# Shaping an antibody against a peroxiredoxin

The antibody covered a mixed surface on a thioredoxin-dependent peroxiredoxin from the PVC group of bacteria: a polar turn between two strands, hydrophobic side chains beside it, and charged residues around the ends of two helices.

Target sequence: MFASSKNSSFPIGSAAPAVTAIDHNGDAIDLGEALSEKLSLVFFYPKAHTPGCTQQACSLRDAFSLLQEKGVQVFGVSSDSPKSQKSFRDKNALPYTLISDKKSVIANAFGKSRWSRHAYLFNQGVLIWKDTHGATASQGEEAIAALKALGLY

Starting antibody Fv: VH: EVQLVQSGAEVKKPGASVKVSCKASGYTFGGLKIHWVRQAPGQGLEWIGGINYVTGRTKYRRKFQGRVTMTADTSTSTVYMELSSLRSEDTAVYYCTREDFEDGYYSLYYWGQGTLVTVSS VL: DVQVTQSPSSLSASVGDRVTITCRSSQSISDSNGNNDLSWYLHKPGKAPQLLIYGASNRASGVPDRFSGSGSGTDFTLTISSLQPEDFATYYCLQNLYSLYTFGQGTKVEIK

Predicted starting complex, target first:
């Protein structure tokens, strides 16, 4: 990682960005509103259909019943097209929404670099946890551990 | 311990405005929204709206849109509800209430003592 | 807007009776996770409301086990299995799907 590895542009306590998004079906959603309503996990992956990103997404799929039981919404975000996101979702039986961020509007609002794995947890639109060195195969377990550490699980 | 302390009773004339405060103490990770609920004499509970006291984001019942404004002052941990163009049917006890989170649900766990607002000619 | 209707509006019962109150919403209030965003409150004159049941069926801390909730979708029930003298109150259901809150009109429980 080059010299600017410390990023405080989106610190803990920040409000969720007021952004709209395009989901894997090509439909618009008010992501800012969605993040404001419920406990929400947003994870970023560099590129759909790659081994690391597939491991990350499948880890969250395998943890999804536990996350859902605790009221946690899950969104996966990358710069892939809606069609590629839908293909990725269908191929791996992912039960949650994938977001196409082709212009990196969402990633930039979160201070995320294009080629990194980040994970963010919002409580009613307020950022309460982030990990700028996101996991692959253990991402689901790490998300649950974060909820437990915050007293939300 | 979470506590909500409201401002005192008010007497207003029709057409005036009233601003009720709700000072919150104590913090939980589970609830960031404060709501206002009223009960007019002989009537049931009525939700007016809510505010996220960290982000300032509001939602109001449609009946009150245009007459109600909710604001938060994070430096004093106080939220305010202002109701304008008062009518006699706005006579009620006004409660602030704070959410908390348990097992995937946000529910109205903590309540202020209530503020009587009387609107009379 | 979601409308919520309670039944009955009032009832009279004796100590020890089983009391059932229903709450019906104009549309399903199950969220995308299948969770029902419905809660029940007790309200006595001169006091603030008190949470009894959240998520349709979960008792809030300190609530006696004679109180129970059930239902899903549009139809919900609060049951008091054996009415006690302190249960004389007005009961409200509340839906908060999509963070727009609607109380039922209330059910007044009077002890004979």
């Amino acid at each position: 990682m080059f010299a600017s590895s410390k990023n405080s542009s989106f610190p803990i306590g920040s409000a969720a960005p007021a952004v709209t998004a395009i989901d894997h079906n090509g439909d618009a959603i008010d992501l800012g509103e969605a993040l404001s309503e419920k406990l929400s996990l947003v994870f970023f992956y560099p590129k759909a259909h790659t081994p690391g990103c597939t491991q990350q997404a499948c880890s969250l799929r395998d943890a999804f019943s536990l996350l859902q039981e605790k009221g946690v919404q899950v969104f996966g975000v990358s710069s892939d097209s809606p069609k590629s996101q839908k293909s990725f979702r269908d191929k791996n039986a992912l039960p949650y929404t994938l977001i196409s961020d082709k212009k990196s509007v969402i990633a930039n609002a979160f201070g995320k670099s294009r080629w990194s794995r980040h994970a963010y947890l919002f409580n009613q639109g307020v950022l309460i946890w982030k990990d700028t060195h996101g996991a692959t195969a253990s991402q689901g377990e790490e998300a649950i551990a974060a909820l437990k550490a915050l007293g939300l699980y | 311990e979470v506590q909500l302390v409201q401002s005192g009773a008010e007497v207003k004339k029709p057409g005036a405005s009233v601003k009720v405060s709700c000072k919150a103490s104590g913090y939980t990770f589970g609830g960031l929204k404060i709501h206002w609920v009223r009960q007019a004499p002989g009537q049931g509970l009525e939700w007016i709206g809510g505010i996220n006291y960290v982000t300032g984001r509001t939602k109001y019942r449609r009946k009150f849109q245009g007459r109600v404004t909710m604001t938060a002052d994070t430096s004093t941990s106080t939220v305010y509800m202002e109701l304008s163009s008062l009518r006699s049917e706005d006579t009620a006890v006004y409660y602030c209430t704070r959410e908390d989170f348990e097992d995937g649900y946000y529910s109205l766990y903590y309540w202020g003592q209530g503020t009587l607002v009387t609107v009379s000619s | 807007d979601v409308q919520v209707t309670q039944s009955p509006s009032s009832l009279s019962a004796s100590v020890g009776d089983r009391v059932t109150i229903t709450c019906r919403s104009s549309q399903s209030i199950s969220d995308s996770n299948g969770n029902n965003d419905l809660s029940w409150y007790l309200h006595k004159p001169g006091k603030a409301p008190q949470l009894l049941i959240y998520g349709a069926s979960n008792r809030a801390s300190g609530v006696p086990d004679r109180f129970s909730g059930s239902g899903s979708g549009t139809d919900f029930t609060l049951t008091i299995s054996s009415l006690q003298p302190e249960d004389f109150a007005t009961y409200y259901c509340l839906q908060n799907l999509y963070s727009l809150y609607t109380f039922g009109q209330g059910t007044k429980v009077e002890i004979k």

All structures and binding effects here were computed and would need confirming by experiment. Antibody residues carry HC (heavy chain) or LC (light chain), and those without a prefix belong to the target. Numbering is sequential along each chain. Each design was built on the best so far, called the baseline.

## CDR-L1 and the heavy-chain loops

After LC Asn33Thr, the modelled interface was plausibly more stable. In CDR-L1, the asparagine had rested against Gln68 and hydrogen-bonded to its backbone. Threonine made a backbone hydrogen bond with Gln68 and touched Gln73, perhaps because its compact branch fitted better there. HC Phe29 also reached Leu152, and HC Tyr106 met Lys38. This became the baseline.

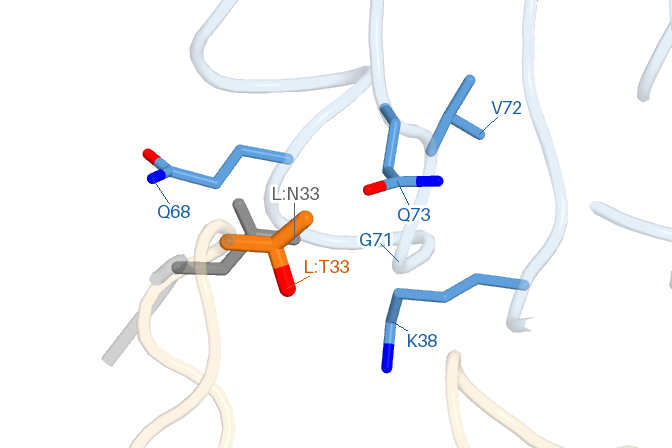
LC Asn33Thr, with the old side chain gray, the new one orange and target residues including Gln68 and Gln73 blue. Dashes in these pictures mark polar contacts in a single prediction; a bond that most other predictions lack is treated as absent in the text.

After HC Gly30Ser, HC Arg57Leu and HC Tyr106His, predicted affinity was far lower. No reliable bound structure emerged. The arginine had formed a salt bridge with Glu33, which leucine cannot do, and the tyrosine had hydrogen-bonded to Asn123 and the Leu39 backbone. Disturbing either could have contributed.

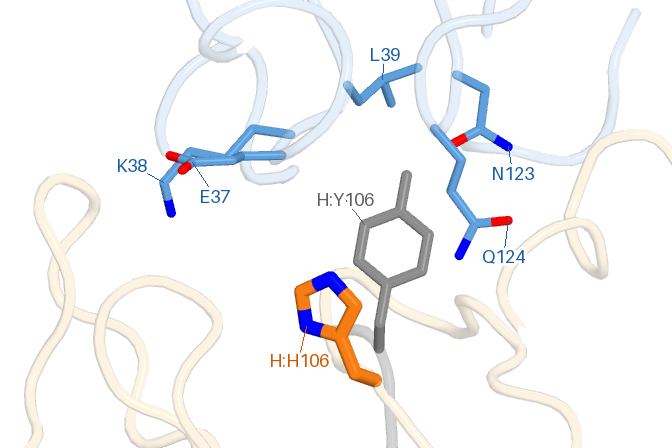
HC Tyr106His near Lys38, Leu39, Asn123 and Gln124.

Computed binding for the HC Leu32Thr, HC Lys33Tyr and LC Thr33Met variant seemed much weaker than the baseline's. Both original heavy-chain residues had touched the turn at Gln124, and the light-chain threonine had held Gln68. The new complex was too uncertain to show what replaced those contacts.

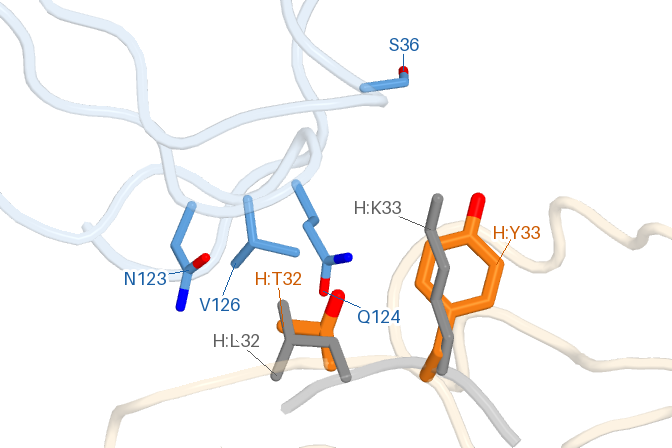
HC Leu32Thr and HC Lys33Tyr near Asn123, Gln124 and Val126.

With HC Lys33Arg and HC Phe101Leu, the interface was predicted to be more stable. Arginine lay against Gln124 as lysine had, while the smaller leucine in CDR-H3 kept Leu39 but lost Leu152. LC Thr33 gained a hydrogen bond to Lys38 and contact with Gly71, which may have helped. Both mutations were carried forward, their separate effects unknown.

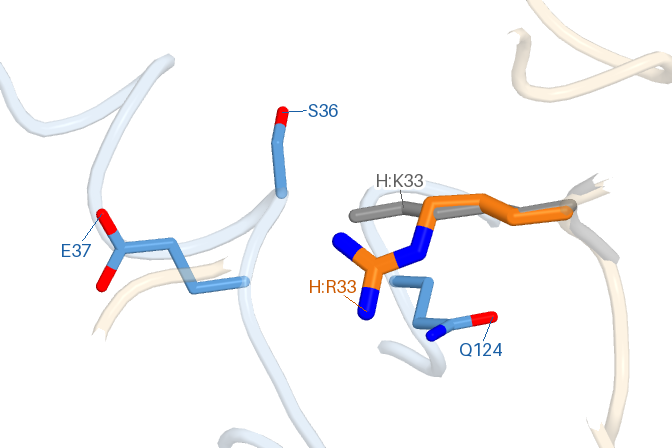
HC Lys33Arg near Ser36, Glu37 and Gln124.

After HC Tyr106Asn and LC Thr33Arg, expected affinity fell sharply, and the antibody could not be placed with confidence. Asparagine was probably too short to span the tyrosine's partners, from Lys38 to Gln124. Arginine, meanwhile, brought positive charge where threonine had bonded to the positive Lys38.

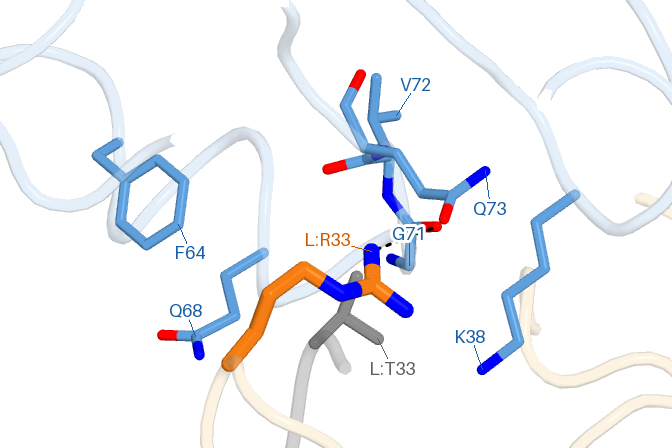
LC Thr33Arg near Lys38, Gln68, Gly71 and Gln73.

## The hydrophobic patch beside the turn

Modelled binding for HC Leu32Ser with HC Val54Ile seemed weaker than the baseline's. Serine kept the backbone hydrogen bond to Gln124 but gave up leucine's packing against Asn123 and Val126. Isoleucine touched Val126 just as valine had, so the missing leucine was the likelier cause.

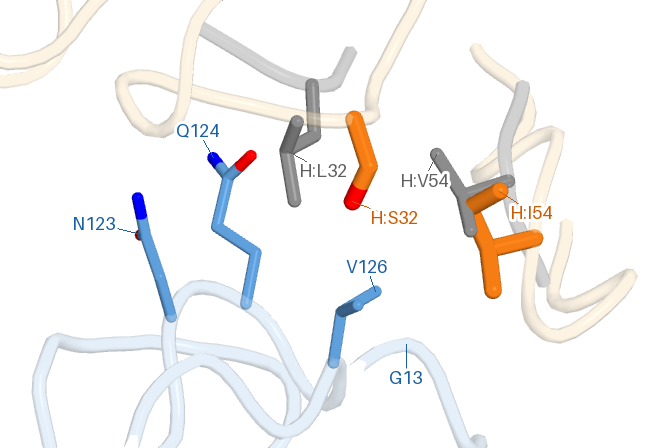
HC Leu32Ser and HC Val54Ile near Asn123, Gln124 and Val126.

The computed interface after HC Phe29Val was plausibly about as stable as before. This CDR-H1 phenylalanine had no lasting contact in the baseline. Valine touched Leu152 and made a backbone hydrogen bond to Asn123, but the added contacts brought no clear benefit, and the mutation was not kept.

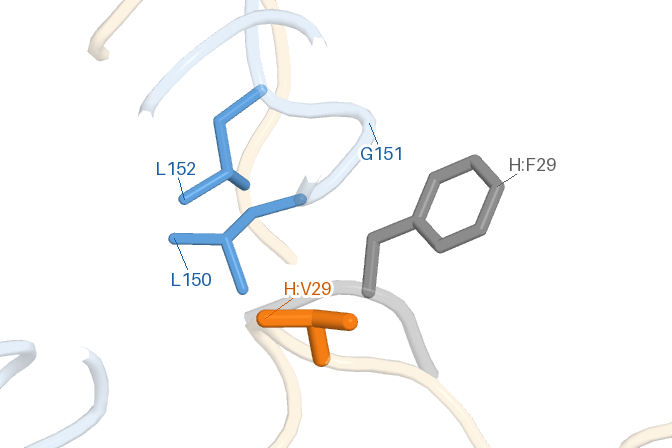
HC Phe29Val near Leu150, Gly151 and Leu152.

After HC Gly30Leu and HC Glu102Leu, predicted affinity was higher. Glycine had only grazed the turn, whereas its replacement leaned on Leu152, plausibly burying hydrophobic surface. HC position 102 made no steady contact either way. Elsewhere, HC Phe29 settled against Ile12 and Gly13 and HC Arg33 paired with Glu37, though some polar contacts disappeared. Both mutations entered the baseline.

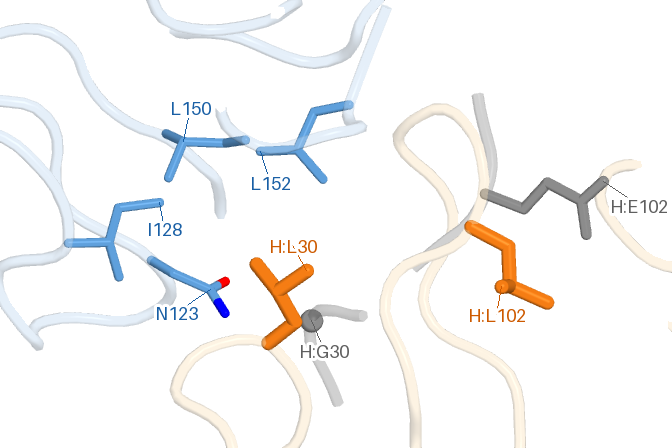
HC Gly30Leu and HC Glu102Leu near Asn123, Ile128 and Leu152.

Binding for HC Val54Leu, HC Lys59His and LC Thr33Ile was predicted to be far weaker than the baseline's. Leucine retained Val126, and isoleucine kept Gln68 but lost Gly71. Histidine, shorter than lysine and mostly neutral, gave up the salt bridge to Glu37, a plausible part of the cost.

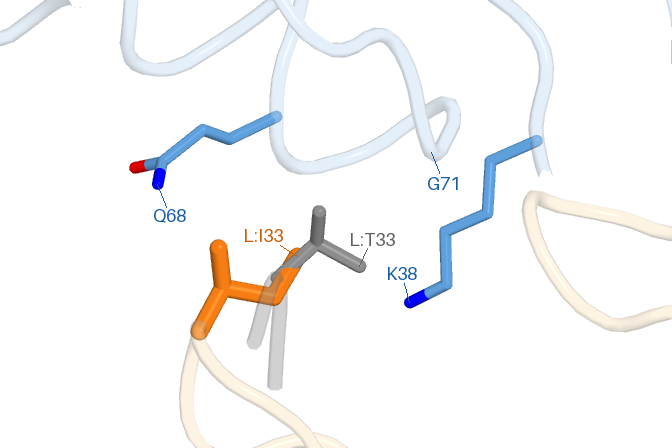
LC Thr33Ile near Lys38, Gln68 and Gly71.

## Around Gln68 and Lys70

After HC Leu30Ile, HC Ser107Tyr and LC Asn35Lys, the modelled interface was plausibly more stable. Isoleucine kept Leu152 and added a backbone hydrogen bond to Asn123. Where asparagine had only brushed the target, the longer lysine lay along Glu69 and bonded to its backbone. HC position 107 still had no steady partner, but nearby HC Gly104 gained a backbone-to-backbone hydrogen bond with Lys70. All three mutations were kept.

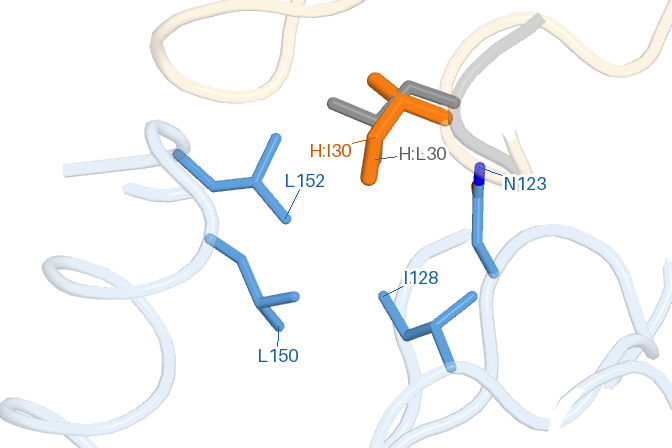
HC Leu30Ile near Asn123, Ile128 and Leu152.

After HC Glu99Lys and LC Thr33Asn, computed affinity was much lower. The contacts did not explain this: lysine preserved glutamate's hydrogen bond to Gln124, and asparagine added one to the Gly71 backbone. Reversing a charge near HC Arg33, which also touched Gln124, may have been unfavorable.

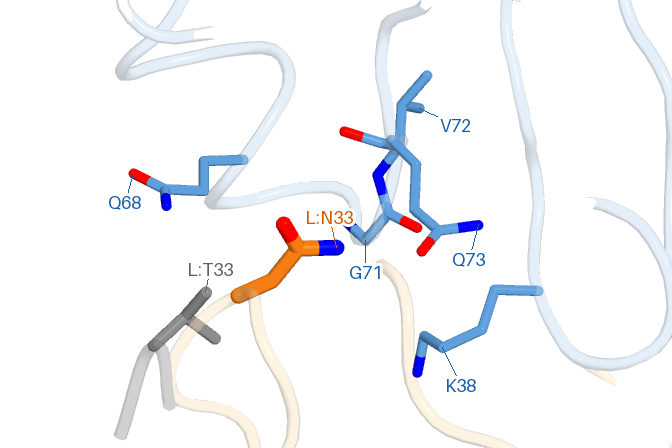
LC Thr33Asn near Gln68, Gly71 and Gln73.

## Between Glu37 and Gln124

Predicted binding for HC Arg33Lys, HC Tyr109Asp and LC Thr33Asn seemed weaker than the baseline's. Lysine kept both Glu37 and Gln124, asparagine again reached Gly71, and HC position 109 had no steady contact before or after. HC Phe29 lost its backbone bond to Asn123, but no clear cause stood out.

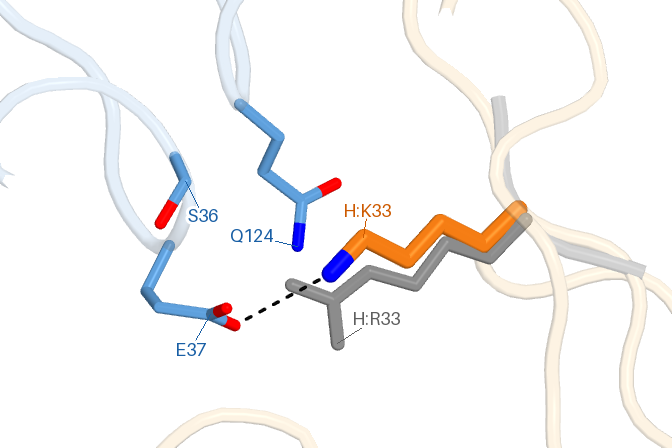
HC Arg33Lys near Ser36, Glu37 and Gln124.

With HC Phe29Val, HC Arg33Leu and LC Ser99Arg, the modelled interface was far less stable. Glu37 lost both its salt bridge to HC Arg33 and its hydrogen bond to LC Ser99. Valine kept Ile128 but lost Ile12, Gly13 and Asn123, so a previously neutral swap may now have carried a cost.

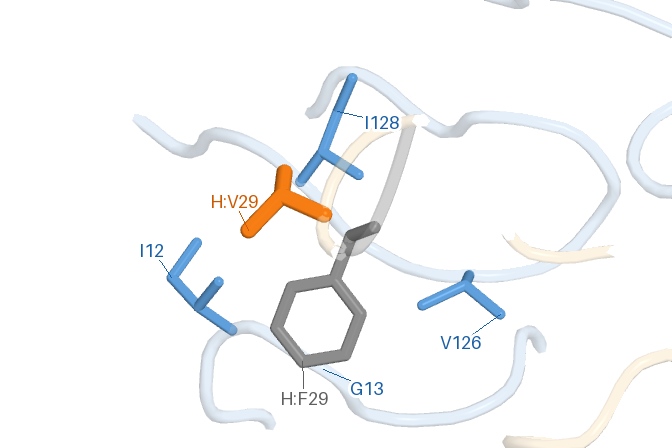
HC Phe29Val near Ile12, Gly13 and Ile128.

After HC Val54Ile, HC Tyr106Arg and LC Tyr98Asn, expected affinity was lower. Arginine preserved the tyrosine's contacts with Asn123 and Gln124 but not Lys38 or Leu39, suggesting that the ring linked these segments better. The other two positions kept their partners, Val126 and, faintly, Glu37.

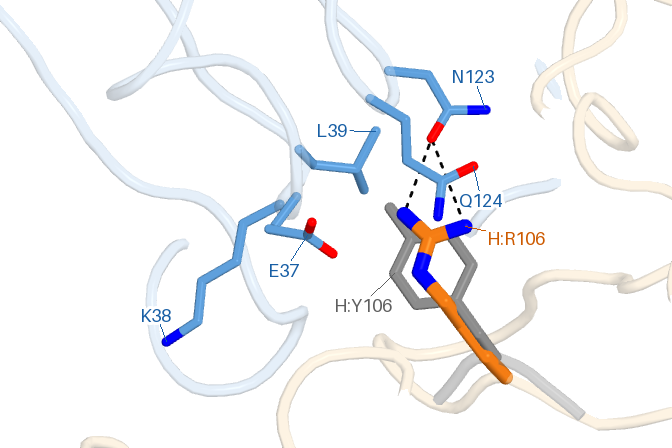
HC Tyr106Arg near Lys38, Leu39, Asn123 and Gln124.

Computed binding for HC Arg33Tyr seemed roughly level with the baseline. Tyrosine lost the Glu37 salt bridge but still rested on Gln124. New contacts from HC Leu102 and HC Asp103 to Leu152 may have compensated. The baseline kept arginine.

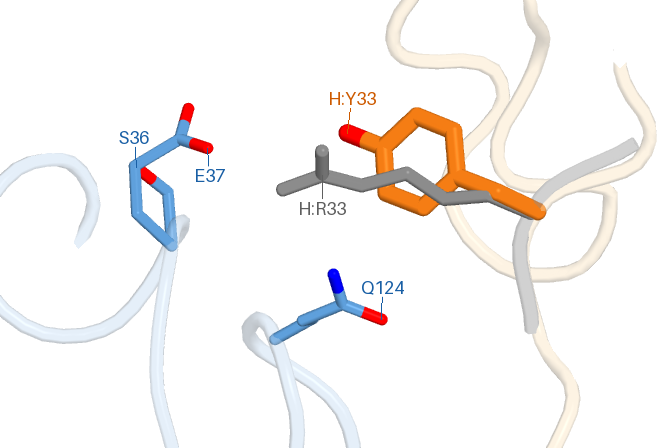
HC Arg33Tyr near Ser36, Glu37 and Gln124.

After HC Arg33Asn, the interface was predicted to be less stable. Asparagine also lost the salt bridge but, unlike tyrosine, hardly reached Gln124. HC Phe29 shifted from Ile12 and Gly13 toward Leu152. Together, these two single mutations suggested that reach mattered more than charge at HC position 33.

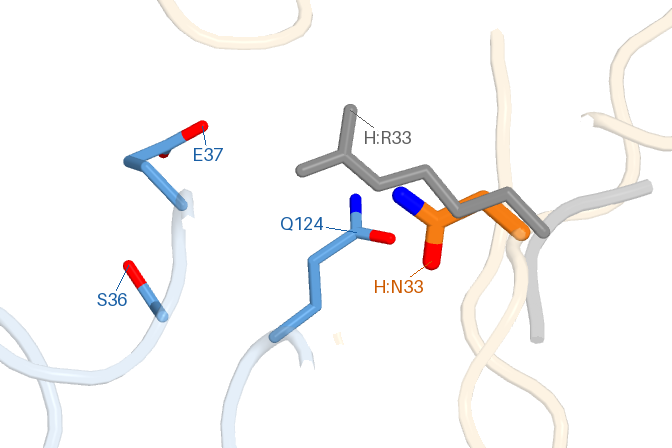
HC Arg33Asn near Ser36, Glu37 and Gln124.

## The whole interface

The best design combined HC Gly30Ile, HC Lys33Arg, HC Phe101Leu, HC Glu102Leu, HC Ser107Tyr, LC Asn33Thr and LC Asn35Lys. Its interface was confidently modelled, and its predicted binding was far stronger than at the start.

Final antibody Fv: VH: EVQLVQSGAEVKKPGASVKVSCKASGYTFIGLRIHWVRQAPGQGLEWIGGINYVTGRTKYRRKFQGRVTMTADTSTSTVYMELSSLRSEDTAVYYCTREDLLDGYYYLYYWGQGTLVTVSS VL: DVQVTQSPSSLSASVGDRVTITCRSSQSISDSTGKNDLSWYLHKPGKAPQLLIYGASNRASGVPDRFSGSGSGTDFTLTISSLQPEDFATYYCLQNLYSLYTFGQGTKVEIK

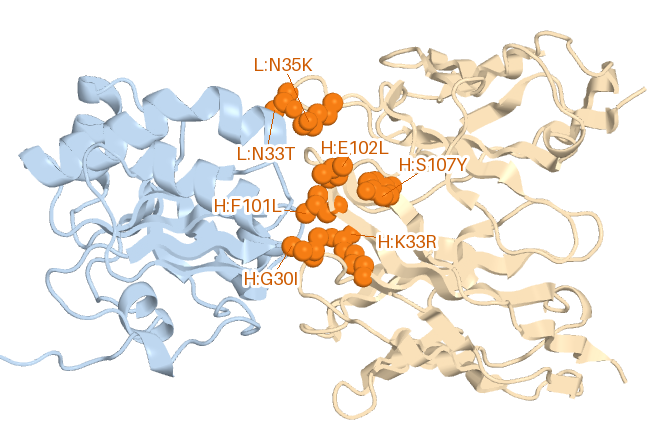
The final complex, with the target pale blue, the antibody pale orange and side chains that differ from the start as orange spheres.

The predictions favored a binder that surrounded the Asn123–Gln124 turn, with tyrosine at HC 106, leucine at HC 32, glutamate at HC 99 and a long or bulky side chain at HC 33. Beside the turn, they favored hydrophobic residues: HC Phe29 on Ile12, HC Ile30 on Leu152, HC Val54 on Val126 and HC Leu101 on Leu39.

Around the helices, the preferred design offered complementary charges, pairing HC Arg57 with Glu33, HC Lys59 with Glu37 and HC Asp103 with Lys70. A compact LC Thr33 sat by Gln68, and a longer LC Lys35 reached Glu69.

The predictions argued against shortening HC 32 or HC 33 to small polar residues, replacing HC Tyr106, reversing the charge at HC 99, or stripping Glu37 of several partners. Of these warnings, only the one for HC 33 rested on an isolated mutation; the others were inferred from mutations made together.